Shaping a nanobody against an Aha1-like domain

The target is an Activator of Hsp90 ATPase homologue 1/2-like C-terminal domain-containing protein from Actinomycetes: MHVSAETVVPAPPGRVWELVTTPEGFARWYAFGGATIDLRPGGTMALRWDEHGVSAARVVDVQEGRLWSFRWEPGPGALVEISLLPAADGTDVRIVESGDLEDPGLSEMAWQSALGLLRDLALRED

The starting binder is a nanobody: QVQLVESGGGLVQAGGSLRLSCAASGSISRIKRYGWYRQAPGKQRELVAVIFVVGDTYYADSVEGRSTISSDNAKNTVYLQLSSLKPEDTAVYYCNAAESVATSGPGGYGYWGQGTQVTVSS

Predicted starting complex, target first:
Amino acid sequence: MHVSAETVVPAPPGRVWELVTTPEGFARWYAFGGATIDLRPGGTMALRWDEHGVSAARVVDVQEGRLWSFRWEPGPGALVEISLLPAADGTDVRIVESGDLEDPGLSEMAWQSALGLLRDLALRED
Amino acid sequence: QVQLVESGGGLVQAGGSLRLSCAASGSISRIKRYGWYRQAPGKQRELVAVIFVVGDTYYADSVEGRSTISSDNAKNTVYLQLSSLKPEDTAVYYCNAAESVATSGPGGYGYWGQGTQVTVSS
């Protein structure tokens, strides 16, 4: 099964790509405890939520400037795919999470909330 | 660290209402969501409601239409209003806070209170 969330982020695609692919970007809207991301297929990831909360993941696909995906670890974990399309007012960002989701409705709302934080960050013209 | 203290539980007759409170203290500036969960004896803990820092809310099907989660940021307190209570709502209710909106991935994270008992008599 899968869930998806989508919003238009008011920033150019290159800026949005940076925000959703780099440790520095991720730490500002999603992984507020910090992140490590080796952005290449098979690369390792760590997303930090607080002093003790860390989620591991592994990069699956990277299509520079357009799409990348990662899978939560340990396996089998859900796949998260983040894709960008240019839009009239910025960049359309779509996140899809697929797999054996414990609570799909909650997962969908959580991604919507995360995209809200990303949009708020971009509105502050960082 | 973050401390969460629940209150407002008790005994109520079916059809009644309760408001649960969760007072948060400590290093709470990084909290991105609060949630209420419940656990009945012999059952797994289940979600009741979530409020995200951006204002979005989510409710489990079992309480949709009978509950409201809200926050008072000035008091660092999250509320769960339960109405039209049923005996099936009997459980210990737990407040949860997390420094991320994320709900997927392995392992639990975030902070939990010690719980408050709600008992609904028929």

Numbering runs sequentially along each chain, without an antibody scheme. The target's site spans helical residues, including Tyr30 and the stretch from Gly105 to Leu117, and a strand-and-loop region around Trp49. Every structure is modelled and every effect comes from comparing predicted interfaces, with nothing measured. Each candidate makes swaps in the baseline, the best binder so far.

1. Would you keep A102P/G105V or drop it? Drop it; predicted binding suffers. In CDR3, Ala102 lies against target Tyr30 and Trp49, whereas proline keeps only Trp49, and Val105 merely grazes target Ser55. Neighbouring binder residues gain some contacts and lose others, so rigid proline may be reshaping the loop.

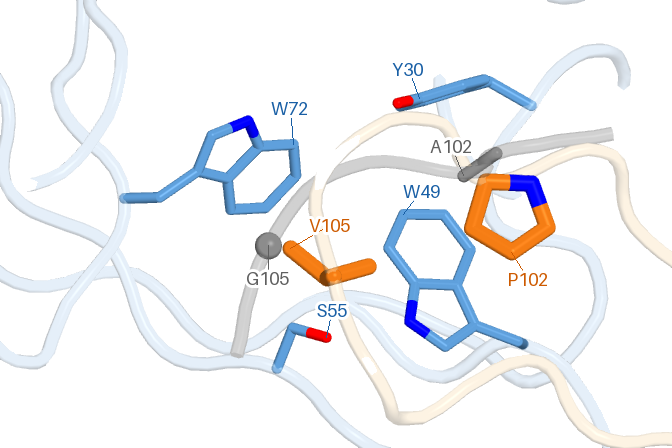
A102P/G105V near target Tyr30, Trp49, Ser55 and Trp72, with old side chains gray, new ones orange and target residues blue. Each close-up shows one of several predicted models, with close polar atoms joined by dashes; a bond that most other predictions lack is treated as absent in the text.

2. Could you say whether K32W/T103H is favourable? It is predicted to be very unfavourable. Lys32 in CDR1 rests on target Phe32, and Thr103 in CDR3 on target Leu106. With rings at both positions, the model cannot place the binder reliably; crowding is possible but unproven.

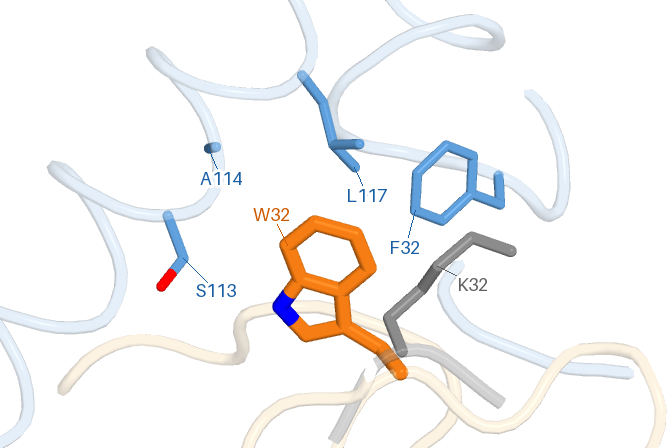
K32W beside target Phe32, Ser113, Ala114 and Leu117.

3. Does E99W/G110N improve binding? Yes, a predicted improvement, and it becomes the baseline. Glu99 in CDR3 holds a negative charge near target Asp50. Tryptophan removes that likely repulsion and spreads over target Trp49, Asp50 and Glu51. Position 110 only brushes Asp50 either way, so Trp99 is the likelier contributor.

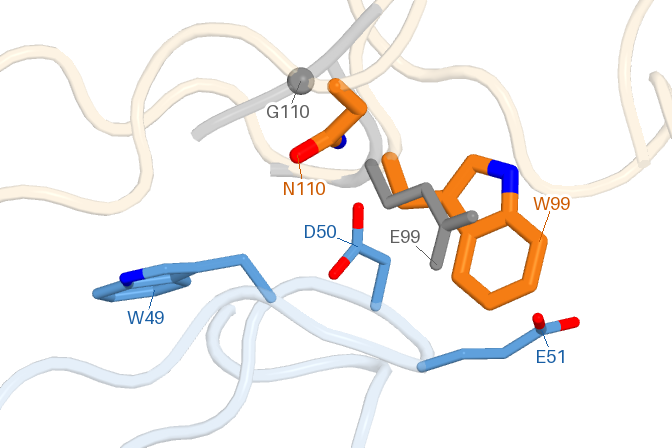
E99W/G110N beside target Trp49, Asp50 and Glu51.

4. Is V54N/N110F affinity-enhancing, affinity-reducing or neutral? Affinity-reducing, the model says. Val54 in CDR2 nestles against target Ser113 and Leu117; polar asparagine loses the leucine and hardly reaches the serine, suggesting this spot prefers a nonpolar group. Phe110 finds no lasting partner, and binder Asp56 loses its hydrogen bond to Ser113.

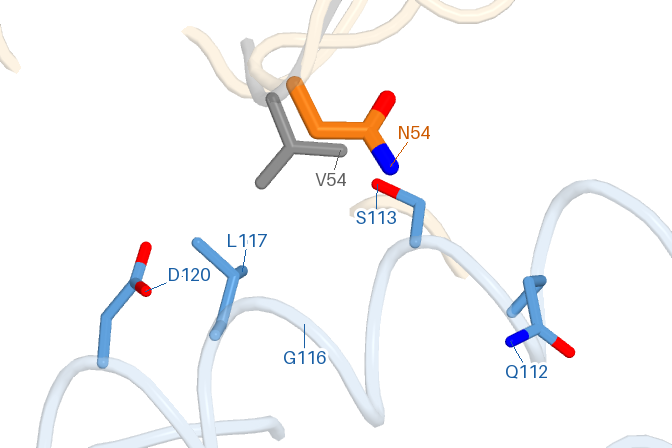
V54N near target Ser113 and Leu117.

5. Does F52Y/S104G lose affinity? Yes, a great deal, by prediction. At CDR2 position 52, tyrosine covers the same target Met109, Ala110 and Ser113 as phenylalanine. In CDR3, glycine gives up Ser104's hydrogen bond to target Glu97 and most of its contact with Trp72. That is the visible loss, though burying tyrosine's hydroxyl could also cost something.

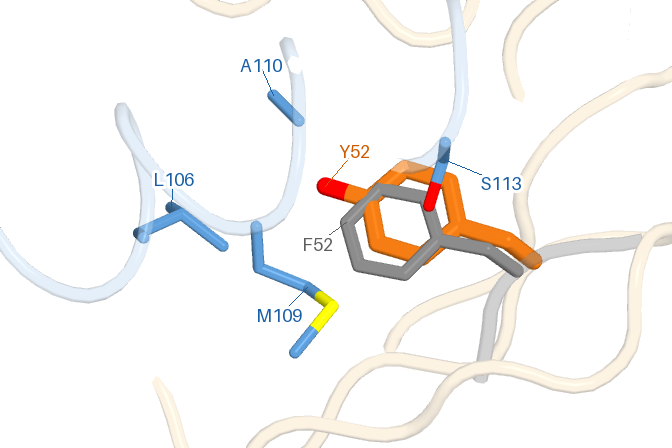
F52Y against target Leu106, Met109, Ala110 and Ser113.

6. Would you keep V101F/Y109F? Keep it as the baseline; predicted binding improves greatly. Both swaps are in CDR3. Phe101 retains valine's contacts with target Tyr30, Ser113 and Ala114 and extends to Leu117, plausibly filling a hydrophobic space. Phe109 settles on target Gly53, where tyrosine has no persistent contact in the baseline. Binder Arg30 also gains a salt bridge to target Asp50, and Trp99 a hydrogen bond to target His52.

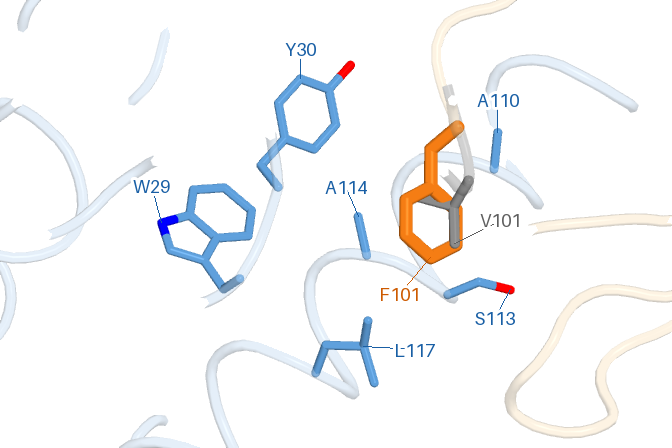
V101F among target Tyr30, Ser113, Ala114 and Leu117.

7. Is V50W/Y58L a favourable change? No, it is predicted to be strongly unfavourable. In CDR2, Val50 touches target Leu106, while Tyr58 lies across target Gly105, Leu106 and Met109 and hydrogen-bonds to Asp103. The candidate has no trustworthy bound arrangement, so added bulk and the missing ring both remain suspects.

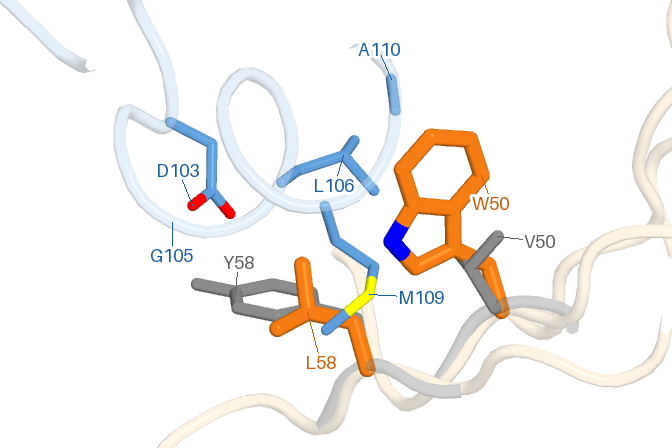
V50W/Y58L laid onto the earlier design's pose, beside target Asp103, Gly105, Leu106 and Met109.

8. Does Y58E/G108L represent an improvement? No, a large predicted regression. Of Tyr58's partners, glutamate keeps only target Met109, and its charge probably suits neither the nonpolar helix face nor acidic Asp103. Leu108 in CDR3, like glycine, makes no consistent contact. Binder Trp99 also slips off target Trp49 and Asp50.

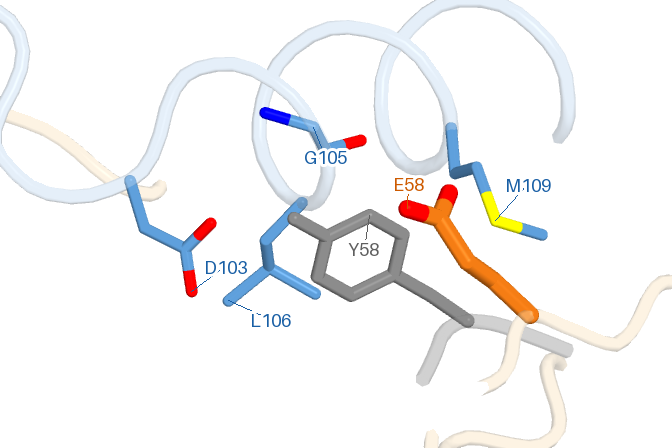
Y58E near target Asp103, Gly105, Leu106 and Met109.

9. How would you categorise F52L/D56L? As sharply affinity-reducing in the model. Phe52 spans target Leu106, Met109, Ala110 and Ser113, and Asp56, also in CDR2, touches Met109 and hydrogen-bonds to Ser113. Two leucines remove both the broad ring and the polar link, and no dependable pose emerges to show which matters more.

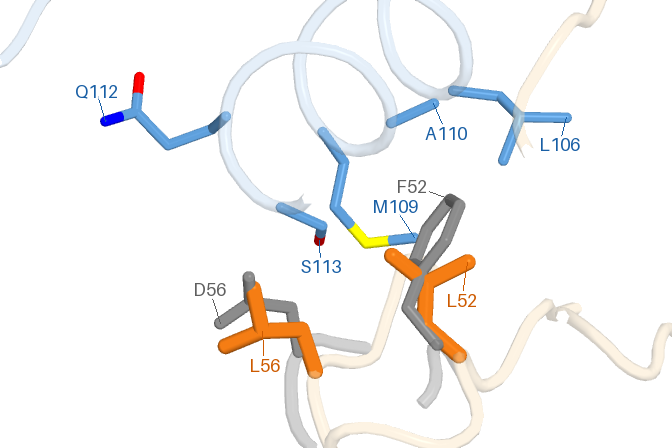
F52L/D56L beside target Leu106, Met109, Ala110 and Ser113.

10. Does W99K/S104R lose affinity? Yes, predicted affinity falls. Lys99 forms a salt bridge with target Glu51 but surrenders tryptophan's hold on Trp49, Asp50 and His52. Arg104 trades target Glu97 and Trp72 for Asp100 and a salt bridge to Glu102. The new charge pairs apparently cannot repay the lost packing and hydrogen bonds.

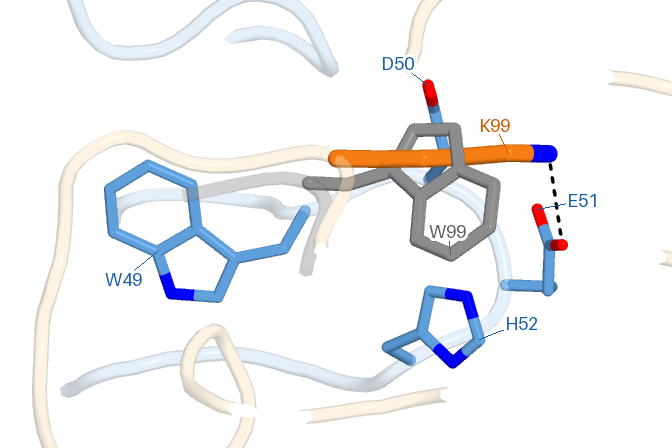
W99K near target Trp49, Asp50, Glu51 and His52.

11. Would you keep D56L/Y111W or drop it? Drop it; modelled binding weakens. Leu56 touches target Met109, Gln112 and Ser113 but cannot make aspartate's hydrogen bond. In CDR3, Trp111 loses tyrosine's packing and hydrogen bond with target His52, and Trp99's bond to that histidine goes too. Since Leu56 allows a pose here, F52L may be the more disruptive swap in candidate 9.

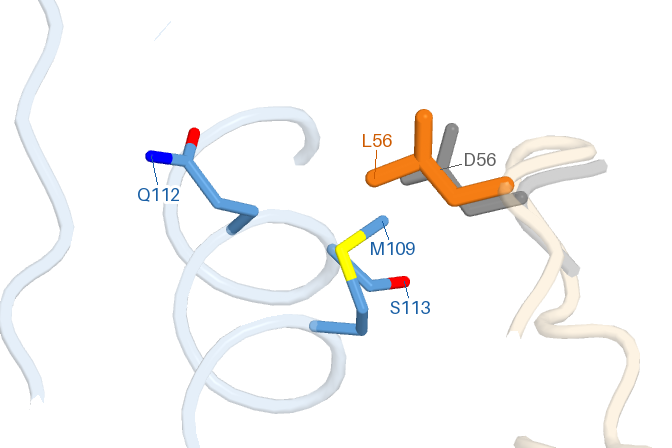
D56L beside target Met109, Gln112 and Ser113.

12. Could you say whether T57S/F109L is favourable? The prediction is decidedly unfavourable. CDR2 position 57 only skims target Met109 with either residue. Leu109 meets target His52 instead of Gly53, while binder Trp99 and Tyr111 lose their hydrogen bonds to His52 and Arg30 loses its salt bridge. A flat ring at 109 may support this whole cluster.

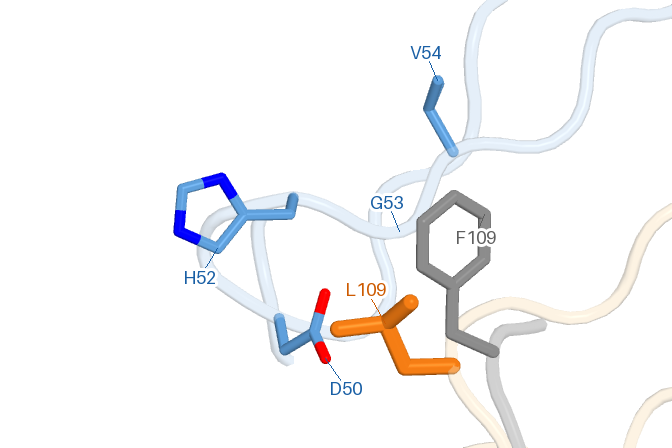
F109L near target Asp50, His52 and Gly53.

13. Does Y58K/G108F improve binding? No, predicted binding is much worse. Lys58 retains target Gly105 and Met109 but loses Leu106 and even the oppositely charged Asp103. Phe108 scarcely reaches target His52, and Trp99 again leaves target Trp49 and Asp50. Neither charge seems to replace the ring at 58, although both attempts also enlarge Gly108.

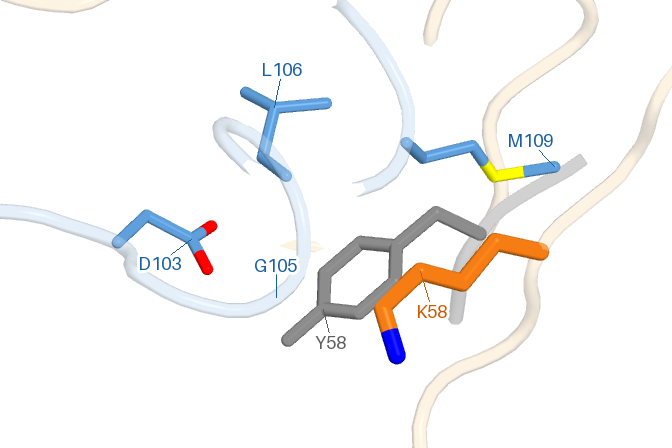
Y58K near target Asp103, Gly105, Leu106 and Met109.

14. Where does G105V/F109W fall: enhancing, reducing or neutral? It is predicted to enhance affinity and becomes the baseline. Val105 packs against target Ser55 and Trp72, where glycine has no stable contact. Trp109 keeps target Gly53 and adds Trp49 and His52, and binder Lys32 gains a salt bridge to target Asp50. G105V also appears in candidate 1, so its value may depend on the surrounding loop.

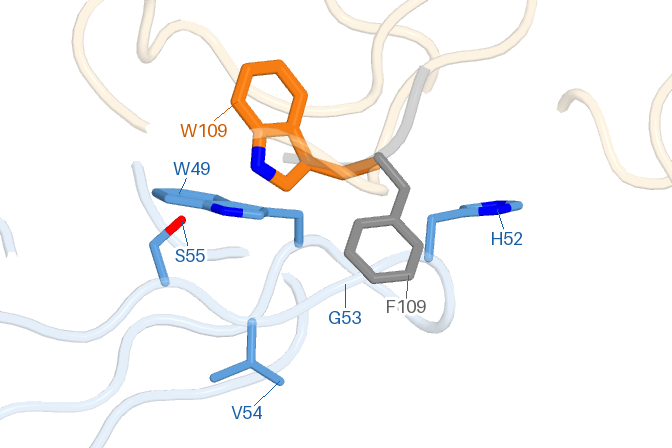
F109W against target Trp49, His52 and Gly53.

15. Does D56N/T103V lose affinity? Yes, the model expects a loss. Asn56 preserves aspartate's contacts, including the bond to target Ser113. Val103 stays on target Leu106 but lacks the hydroxyl with which threonine bonds to Ser107. That missing bond may contribute, as may binder Arg30 losing its links to target Phe32 and Asp50.

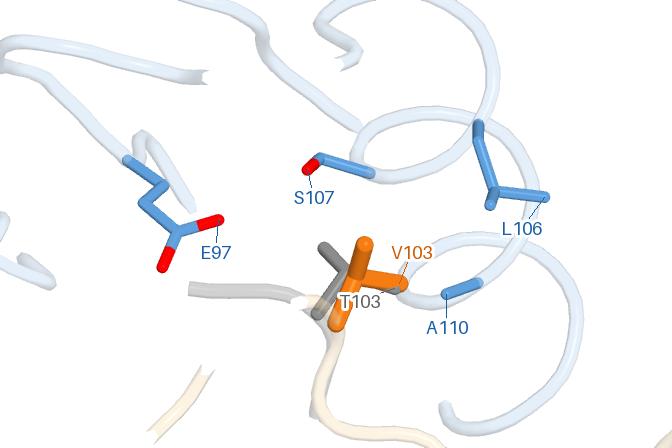
T103V near target Glu97, Leu106, Ser107 and Ala110.

Candidate 14 is the best overall, with a confidently modelled interface and far better predicted binding than the start. It carries E99W/V101F/G105V/Y109W/G110N: QVQLVESGGGLVQAGGSLRLSCAASGSISRIKRYGWYRQAPGKQRELVAVIFVVGDTYYADSVEGRSTISSDNAKNTVYLQLSSLKPEDTAVYYCNAAWSFATSVPGGWNYWGQGTQVTVSS

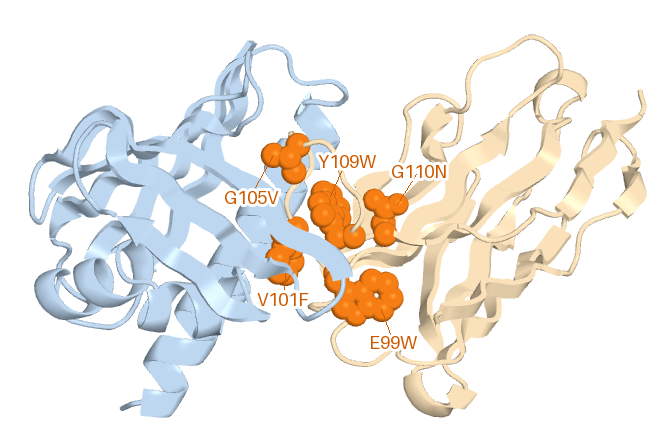
The final complex, with the target pale blue, the binder pale orange and side chains that differ from the start as orange spheres.

What does this target want? Because swaps come in pairs, single-position preferences are inferences. Along the target helix from Gly105 to Leu117, the predictions favour binder Phe52, Tyr58 and Phe101, flanked by the smaller nonpolar Val50 and Val54. Around target Trp49, His52 and Gly53, they favour broad rings: Trp99, Trp109 and Tyr111, with Val105 nearby on target Trp72.

They also favour keeping hydrogen bonds from binder Asp56, Thr103 and Ser104 to target Ser113, Ser107 and Glu97 respectively, and keeping positive Arg30 and Lys32 near target Asp50. They argue against charges at binder positions 58 and 99, leucine in place of the interface rings, proline at 102, and extra bulk at 32, 50 or 108.